# Side-chain replacements in a minibinder against a DUF2726 protein

The target is a DUF2726 domain-containing protein from Cyanophyceae.

Target sequence: MLEFLRTCVDESYKIPTQVSLALCEIDSYLDKELRKFFFRSSVDALITDSDYKPCLVVYFQSSYHDSTEAKERDRKKATLLNLARVPLIYSRLKEFGLLHLFSKDEEVVFNLFTGEGRSKAEAIIRKYCKQIEYIGV

Starting binder sequence: MSFEERKEKLRALFEEAQKLKDLRPKLTLAAIIVSKAETLIKEIEKEGGDDEDSKEILKEVKEIREKAKKIEAEVIKELANQ

A model of the two together, with the target as the first chain:
């Protein structure tokens, strides 16, 4: 996944991984529990522009994660990213090169073993990265 | 690119991170340094020999990784205290 994301954006973009959620600035009030979670949590990949401004968070999510605790952590992260106005995409790489990309607004599936599928997946990632000024809620 | 060249590029990134004043850019760059250092360490351990040059490069990259991790922790604490 990280190699794929690297191909989606030019070298001016930075892609820190396993990095603190606190990179995404939140101006609004957080209660003590949510604030503690915010500063202790990490994201799988964060794409930033050349000025290190967050553009897109990508989670490398397994579709078979059944734990109620894991779902609650994911929901909290989604809430925090929405407050930070940073778009969030979940990615699930299934068998035979099928990549599922989904957000709050859409779910799309691509076949990464084909050039067309790969190009379409790259286009979606680039769209979110180039639209940071207009992605706000 | 050789292991030595990759190590020197990593050192240059670390020096840049030390100079940054803005907390979030500093945190981003420190995280990138840790990730790149971990990748380089794995490759040196897989392909490197027991020769003194490879051991010295590995030692220096591990030091940079630990210093960058320390920067991450310091910046997170500072952000939490705002």

All structures and binding outcomes here come from computed predictions rather than measurements.

## Arginine 24 to proline

Arg24, in the binder's second helix, forms a salt bridge with target Glu25, hydrogen bonds to the backbone of Ala22 and Leu23, and rests against Leu23 and Glu25. What happens when arginine 24 changes to proline?

The variant is expected to be a weaker binder than the starting design, our initial baseline. No reliable binding arrangement emerges. Proline has neither a charge nor a hydrogen bond donor, which probably accounts for the loss.

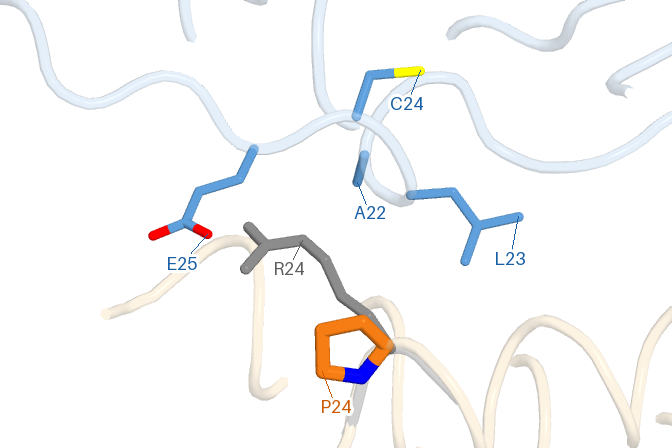
Arginine 24 to proline, overlaid on the baseline pose near target Ala22, Leu23, Cys24 and Glu25, with the old side chain gray, the new one orange and target residues blue. These views use one predicted model apiece and draw its polar contacts as dashes; some don't hold up in repeat predictions, and the text doesn't count them.

## Arginine 24 to glutamine

What about changing binder arginine 24 to glutamine, which can donate hydrogen bonds, at the same site beside target Ala22, Leu23 and Glu25?

This replacement is predicted to be harmful, and the binder's placement is again uncertain. Glutamine is shorter and neutral, so it cannot reproduce the salt bridge.

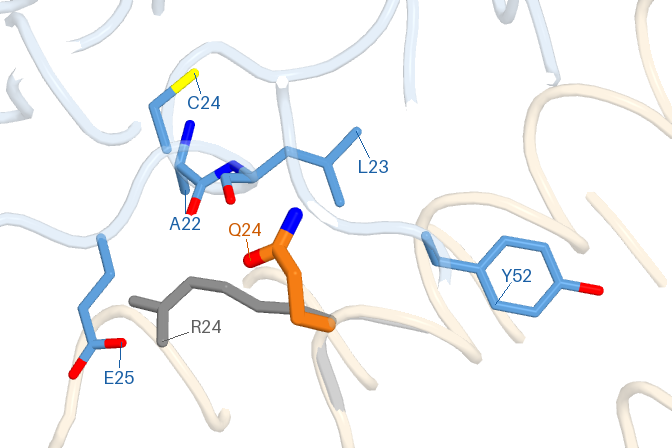
Arginine 24 to glutamine, overlaid on the baseline pose near target Ala22, Leu23, Glu25 and Tyr52.

## Arginine 24 to lysine

How does the binder fare with arginine 24 to lysine, which keeps a positive charge for target Glu25?

It is predicted to bind more weakly, with no dependable pose. Charge alone seems insufficient. Arginine's broad guanidinium group can engage a carboxylate and backbone oxygens together, something the alternatives tried here cannot readily match. Arg24 stays.

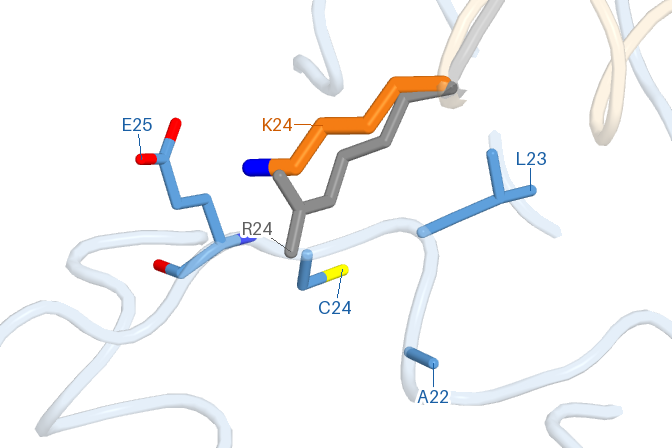
Arginine 24 to lysine, overlaid on the baseline pose near target Ala22, Leu23, Cys24 and Glu25.

## Leucine 27 to alanine

Binder Leu27, a turn further along the second helix, lies against target Leu23. What does leucine 27 to alanine do?

It is expected to enhance affinity greatly, and this variant becomes the baseline. Ala27 only grazes Leu23, but contacts shift elsewhere. Binder Leu29 and Ile32 now reach target Tyr52, and binder Ser35 hydrogen bonds to the backbone of Thr17. Meanwhile, binder Arg24 loses its packing on Leu23, and Thr28 leaves target Pro16. The leucine may have been propping the helix away from a better fit.

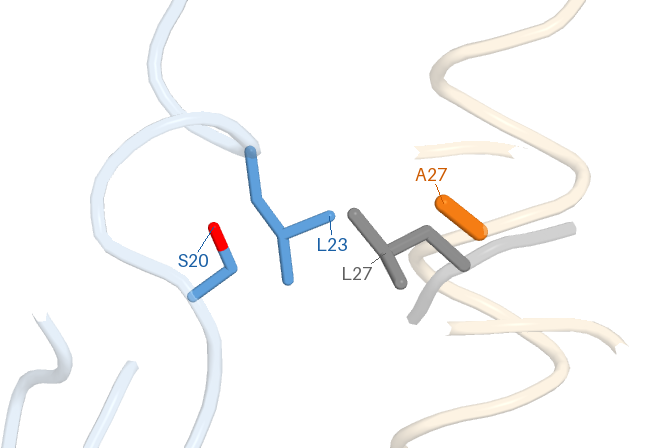
Leucine 27 to alanine, with target Ser20 and Leu23.

## Serine 35 to threonine

With Ser35 of the second helix now bonded to the backbone of target Thr17, what follows from serine 35 to threonine?

The replacement is predicted to be helpful and joins Ala27 in the baseline. Thr35 keeps the hydrogen bond and also touches target Pro16, while binder Arg24 settles back against Leu23. Threonine's extra methyl group likely adds packing without sacrificing the hydroxyl.

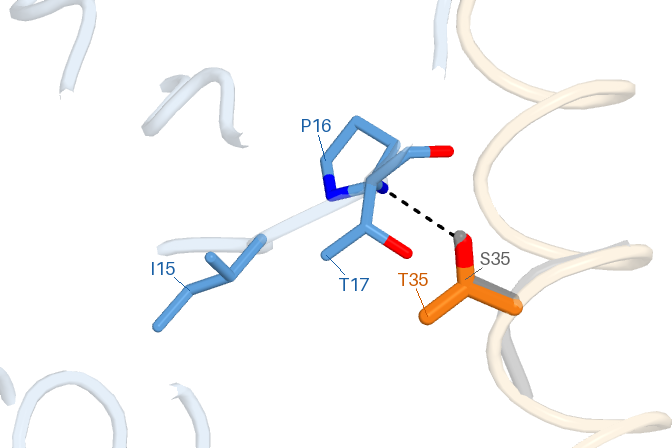
Serine 35 to threonine, with target Ile15, Pro16 and Thr17.

## Leucine 29 to lysine, glutamate 72 to leucine and alanine 80 to valine

Binder Leu29 sits against target Tyr52. In the third helix, Glu72 brushes target Val19 and Ser20, while Ala80 touches Phe39 and hydrogen bonds through its backbone to Arg35. What if leucine 29 to lysine, glutamate 72 to leucine and alanine 80 to valine are combined?

The result is expected to be a much weaker binder, and no trustworthy pose is found. Putting a charge into the hydrophobic contact with Tyr52 could be costly, but this trial cannot separate the replacements.

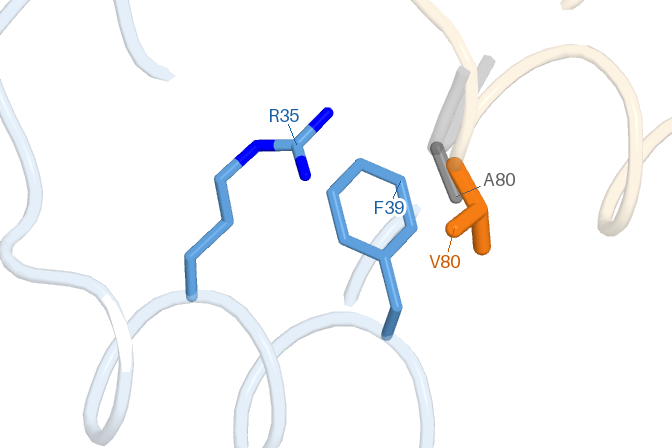
Alanine 80 to valine, one of this trial's replacements, with target Arg35 and Phe39.

## Alanine 80 to valine

What does alanine 80 to valine do alone, where the binder meets target Arg35 and Phe39?

It is expected to reduce affinity, though by less than the combination. Val80 keeps both the backbone hydrogen bond and the Phe39 contact, so the contacts offer no explanation. Valine branches close to the backbone and may sit poorly in this helix.

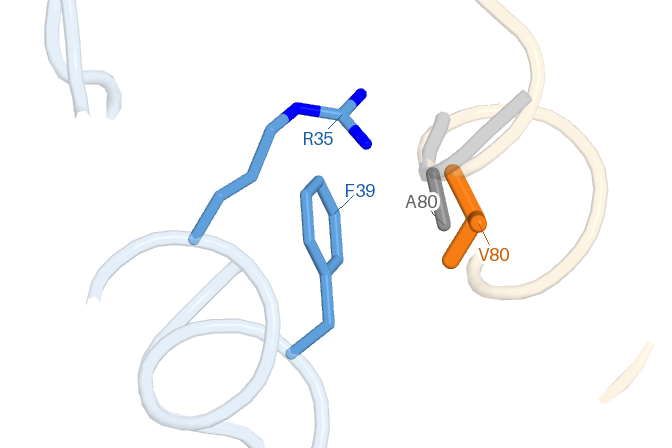
Alanine 80 to valine, with target Arg35 and Phe39.

## Leucine 29 to methionine

Binder Leu29 meets the ring of target Tyr52. How does leucine 29 to methionine, another hydrophobic residue, compare?

The variant is predicted to bind more weakly, so leucine remains. Met29 still touches Tyr52. The cause is unclear, although leucine's compact shape may suit the ring better.

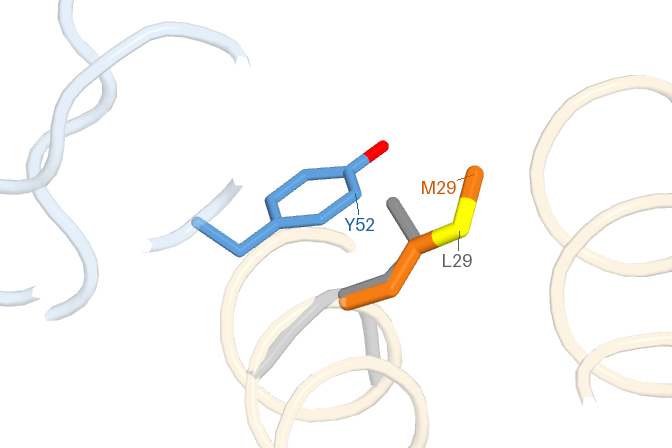
Leucine 29 to methionine, with target Tyr52.

## Isoleucine 32 to threonine

Ile32, in the binder's second helix, contacts target Lys14, Pro16 and Tyr52. What is the effect of isoleucine 32 to threonine?

It is predicted to be harmless but no real improvement, and the baseline is unchanged. Thr32 retains only Lys14. Binder Leu20, in a loop, picks up Tyr52, and Thr35 trades its Pro16 contact for packing and a further hydrogen bond with Thr17. These gains and losses may cancel.

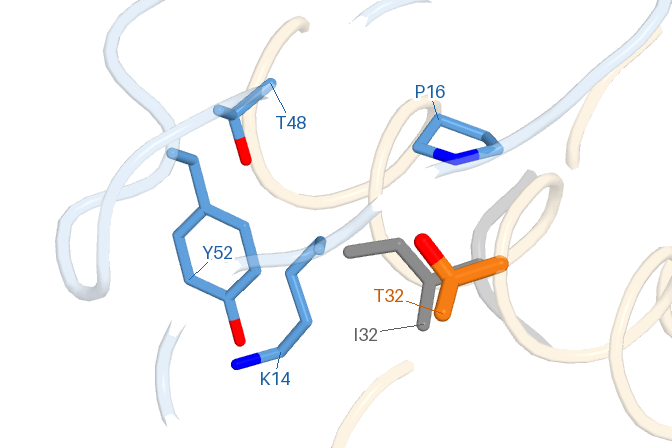
Isoleucine 32 to threonine, with target Lys14, Pro16, Thr48 and Tyr52.

## Glutamate 72 to arginine

Binder Glu72 has only glancing contact with target Val19 and Ser20. What comes of reversing its charge, glutamate 72 to arginine?

This is expected to reduce affinity sharply. Arg72 just skims target Gln18, and binder Thr35 loses Pro16. Such small shifts do not explain so large an effect. Added positive charge may be unwelcome on a helix that also faces target Arg35 and Arg40.

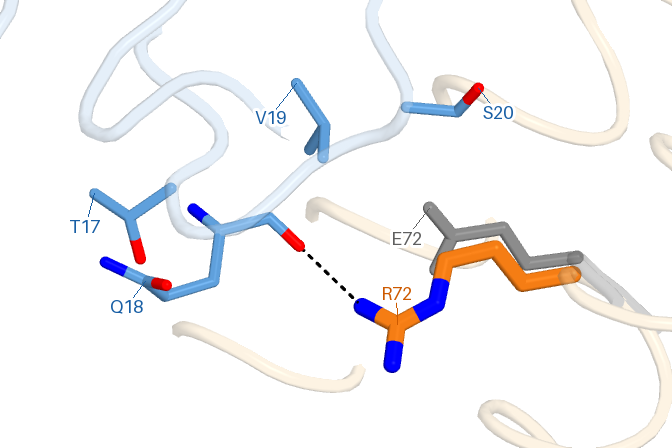
Glutamate 72 to arginine, with target Thr17, Gln18, Val19 and Ser20.

## Isoleucine 32 to valine

Does it matter if the binder's contact with target Lys14, Pro16 and Tyr52 is trimmed, isoleucine 32 to valine?

Predicted affinity is about the same, and the baseline keeps isoleucine. Val32 holds Lys14 and Pro16 but lets go of Tyr52. As with threonine, this suggests that position 32 need not reach the tyrosine.

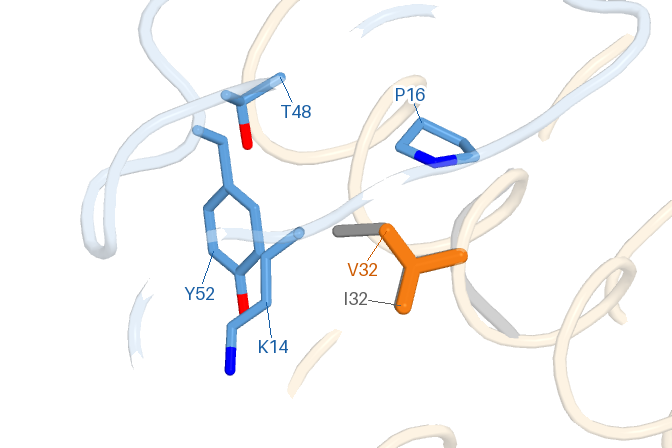
Isoleucine 32 to valine, with target Lys14, Pro16, Thr48 and Tyr52.

## Glutamate 16 to phenylalanine

Glu16, in the binder's first helix, scarcely reaches target Tyr52. What happens with glutamate 16 to phenylalanine?

The replacement is predicted to be very harmful. The binder adopts a different pose, with Phe16 against target Phe39 and Arg40. An exposed aromatic ring may favor this alternative arrangement at the expense of the established interface.

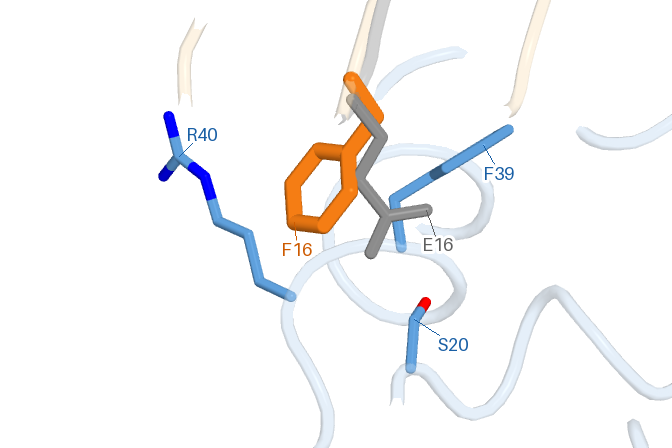
Glutamate 16 to phenylalanine, with the old binder overlaid on the new pose near target Ser20, Phe39 and Arg40.

## Isoleucine 76 to tyrosine

In the baseline, Ile76 of the binder's third helix rests on target Ser20. How does isoleucine 76 to tyrosine fare?

The variant is expected to be a weaker binder. Tyr76 hydrogen bonds to the backbone of Ser20 and presses against Ser20 and Leu23, and binder Thr28 regains Pro16. However, binder Ala31, Ile32 and Thr35 lose their contacts with target Val19, Tyr52 and Pro16, respectively. The rigid ring may gain its own contacts by unsettling the neighboring helix.

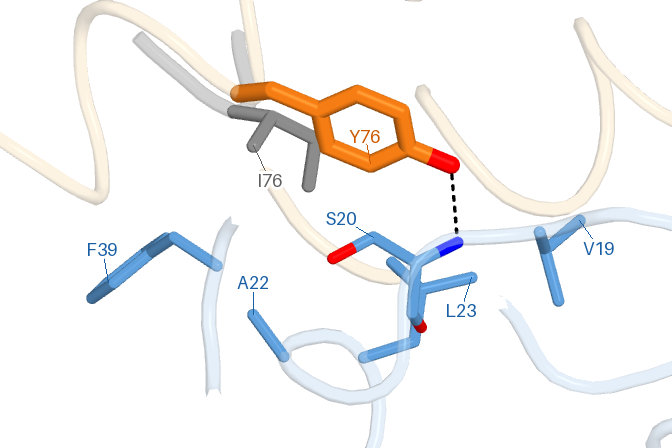
Isoleucine 76 to tyrosine, with target Val19, Ser20, Ala22, Leu23 and Phe39.

## Alanine 27 to leucine, leucine 29 to phenylalanine and isoleucine 76 to valine

Binder Ala27 grazes target Leu23, Leu29 touches Tyr52, and Ile76 meets Ser20. What results from alanine 27 to leucine, leucine 29 to phenylalanine and isoleucine 76 to valine together?

This design is predicted to bind far more weakly, and its position on the target is unresolved. Restoring Leu27 undoes an earlier large gain, making it a plausible contributor, but the other replacements may share responsibility.

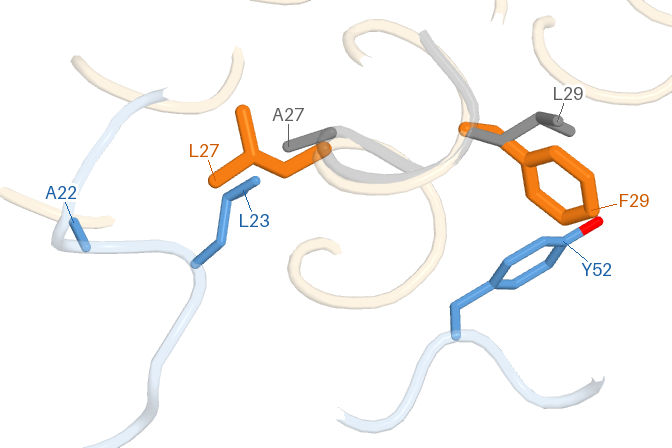
Leucine 29 to phenylalanine and alanine 27 to leucine, overlaid on the baseline pose near target Ala22, Leu23 and Tyr52.

## Isoleucine 32 to methionine, threonine 35 to tyrosine and glutamine 82 to glycine

Binder Ile32 touches target Lys14, Pro16 and Tyr52, Thr35 engages Pro16 and the Thr17 backbone, and the terminal Gln82 bonds through its backbone to Arg35. What do isoleucine 32 to methionine, threonine 35 to tyrosine and glutamine 82 to glycine do together?

They are expected to reduce affinity greatly. Met32 keeps Lys14 and Pro16, Tyr35 touches target Leu2 in place of its former partners, and Gly82 makes no lasting contact. Binder Thr28 gains Pro16 while Ala31 loses Val19. The missing hydrogen bonds to Thr17 and Arg35 are likely costs, though no replacement is isolated.

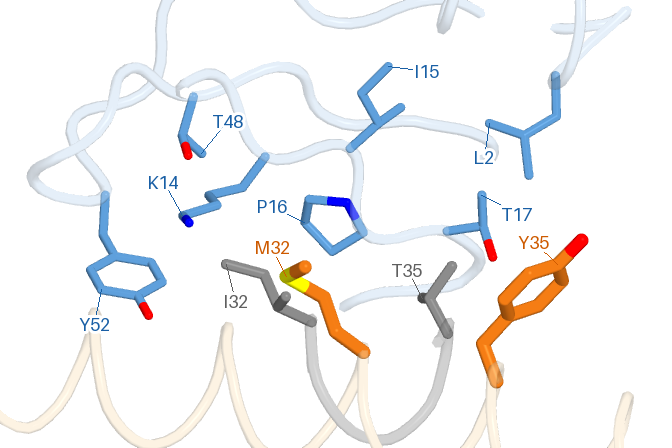
Isoleucine 32 to methionine and threonine 35 to tyrosine, with target residues including Leu2, Lys14, Pro16, Thr17 and Tyr52.

## Isoleucine 32 to threonine, isoleucine 76 to methionine and alanine 80 to glutamate

Binder Ile32 contacts target Lys14, Pro16 and Tyr52, Ile76 rests on Ser20, and Ala80 meets Arg35 and Phe39. How does the binder respond to isoleucine 32 to threonine, isoleucine 76 to methionine and alanine 80 to glutamate?

It is predicted to bind more tightly, and all three replacements enter the baseline. Met76 reaches target Ala22, Leu23 and Phe39. Glu80 keeps alanine's contacts and adds a salt bridge with target Arg40. Thr32 retains only Lys14, with the same shifts at binder Leu20 and Thr35 seen earlier, and Ala31 loses Val19.

Because Thr32 alone made little difference, the gain probably involves methionine's flexible hydrophobic reach, glutamate's charge pairing, or both. Their separate shares are unknown.

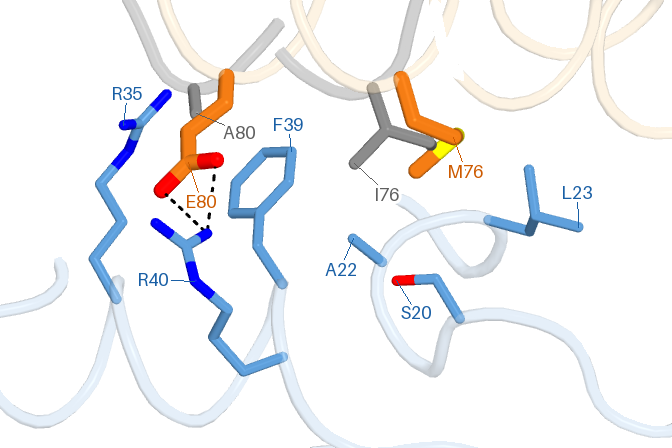
Isoleucine 76 to methionine and alanine 80 to glutamate, with target Ser20, Ala22, Leu23, Arg35, Phe39 and Arg40.

## What does this target want from a binder?

The best design overall carries Ala27, Thr32, Thr35, Met76 and Glu80. It has a confidently modelled interface and is expected to be a much stronger binder than the start.

Final binder sequence: MSFEERKEKLRALFEEAQKLKDLRPKATLAATIVTKAETLIKEIEKEGGDDEDSKEILKEVKEIREKAKKIEAEVMKELENQ

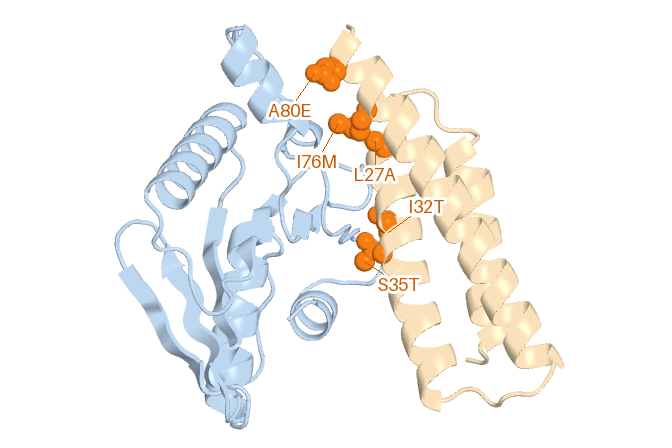
The final complex, with the target pale blue, the binder pale orange and side chains that differ from the start as orange spheres.

On the binder's second helix, the predictions favor arginine at 24 for target Glu25 and the nearby backbone, a small residue at 27 beside Leu23, and threonine at 35 to bond with Thr17. Leucine is preferred at 29, where it joins binder Leu20, Pro25 and Thr28 around target Tyr52. Position 32, against Lys14, accepts isoleucine, valine or threonine.

On the third helix, they favor methionine at 76 and glutamate at 80, as tested alongside Thr32. These residues and binder Leu79 cover target Phe39, while Glu80 pairs with Arg40 and the backbone at 80 and 82 bonds to Arg35.

The predictions argue against replacing binder Arg24, restoring leucine at 27, or introducing phenylalanine at 16, methionine at 29, arginine at 72, tyrosine at 76 or valine at 80. Above all, they favor side chains that let both helices settle against the target, even when a bulkier residue would make more contact of its own.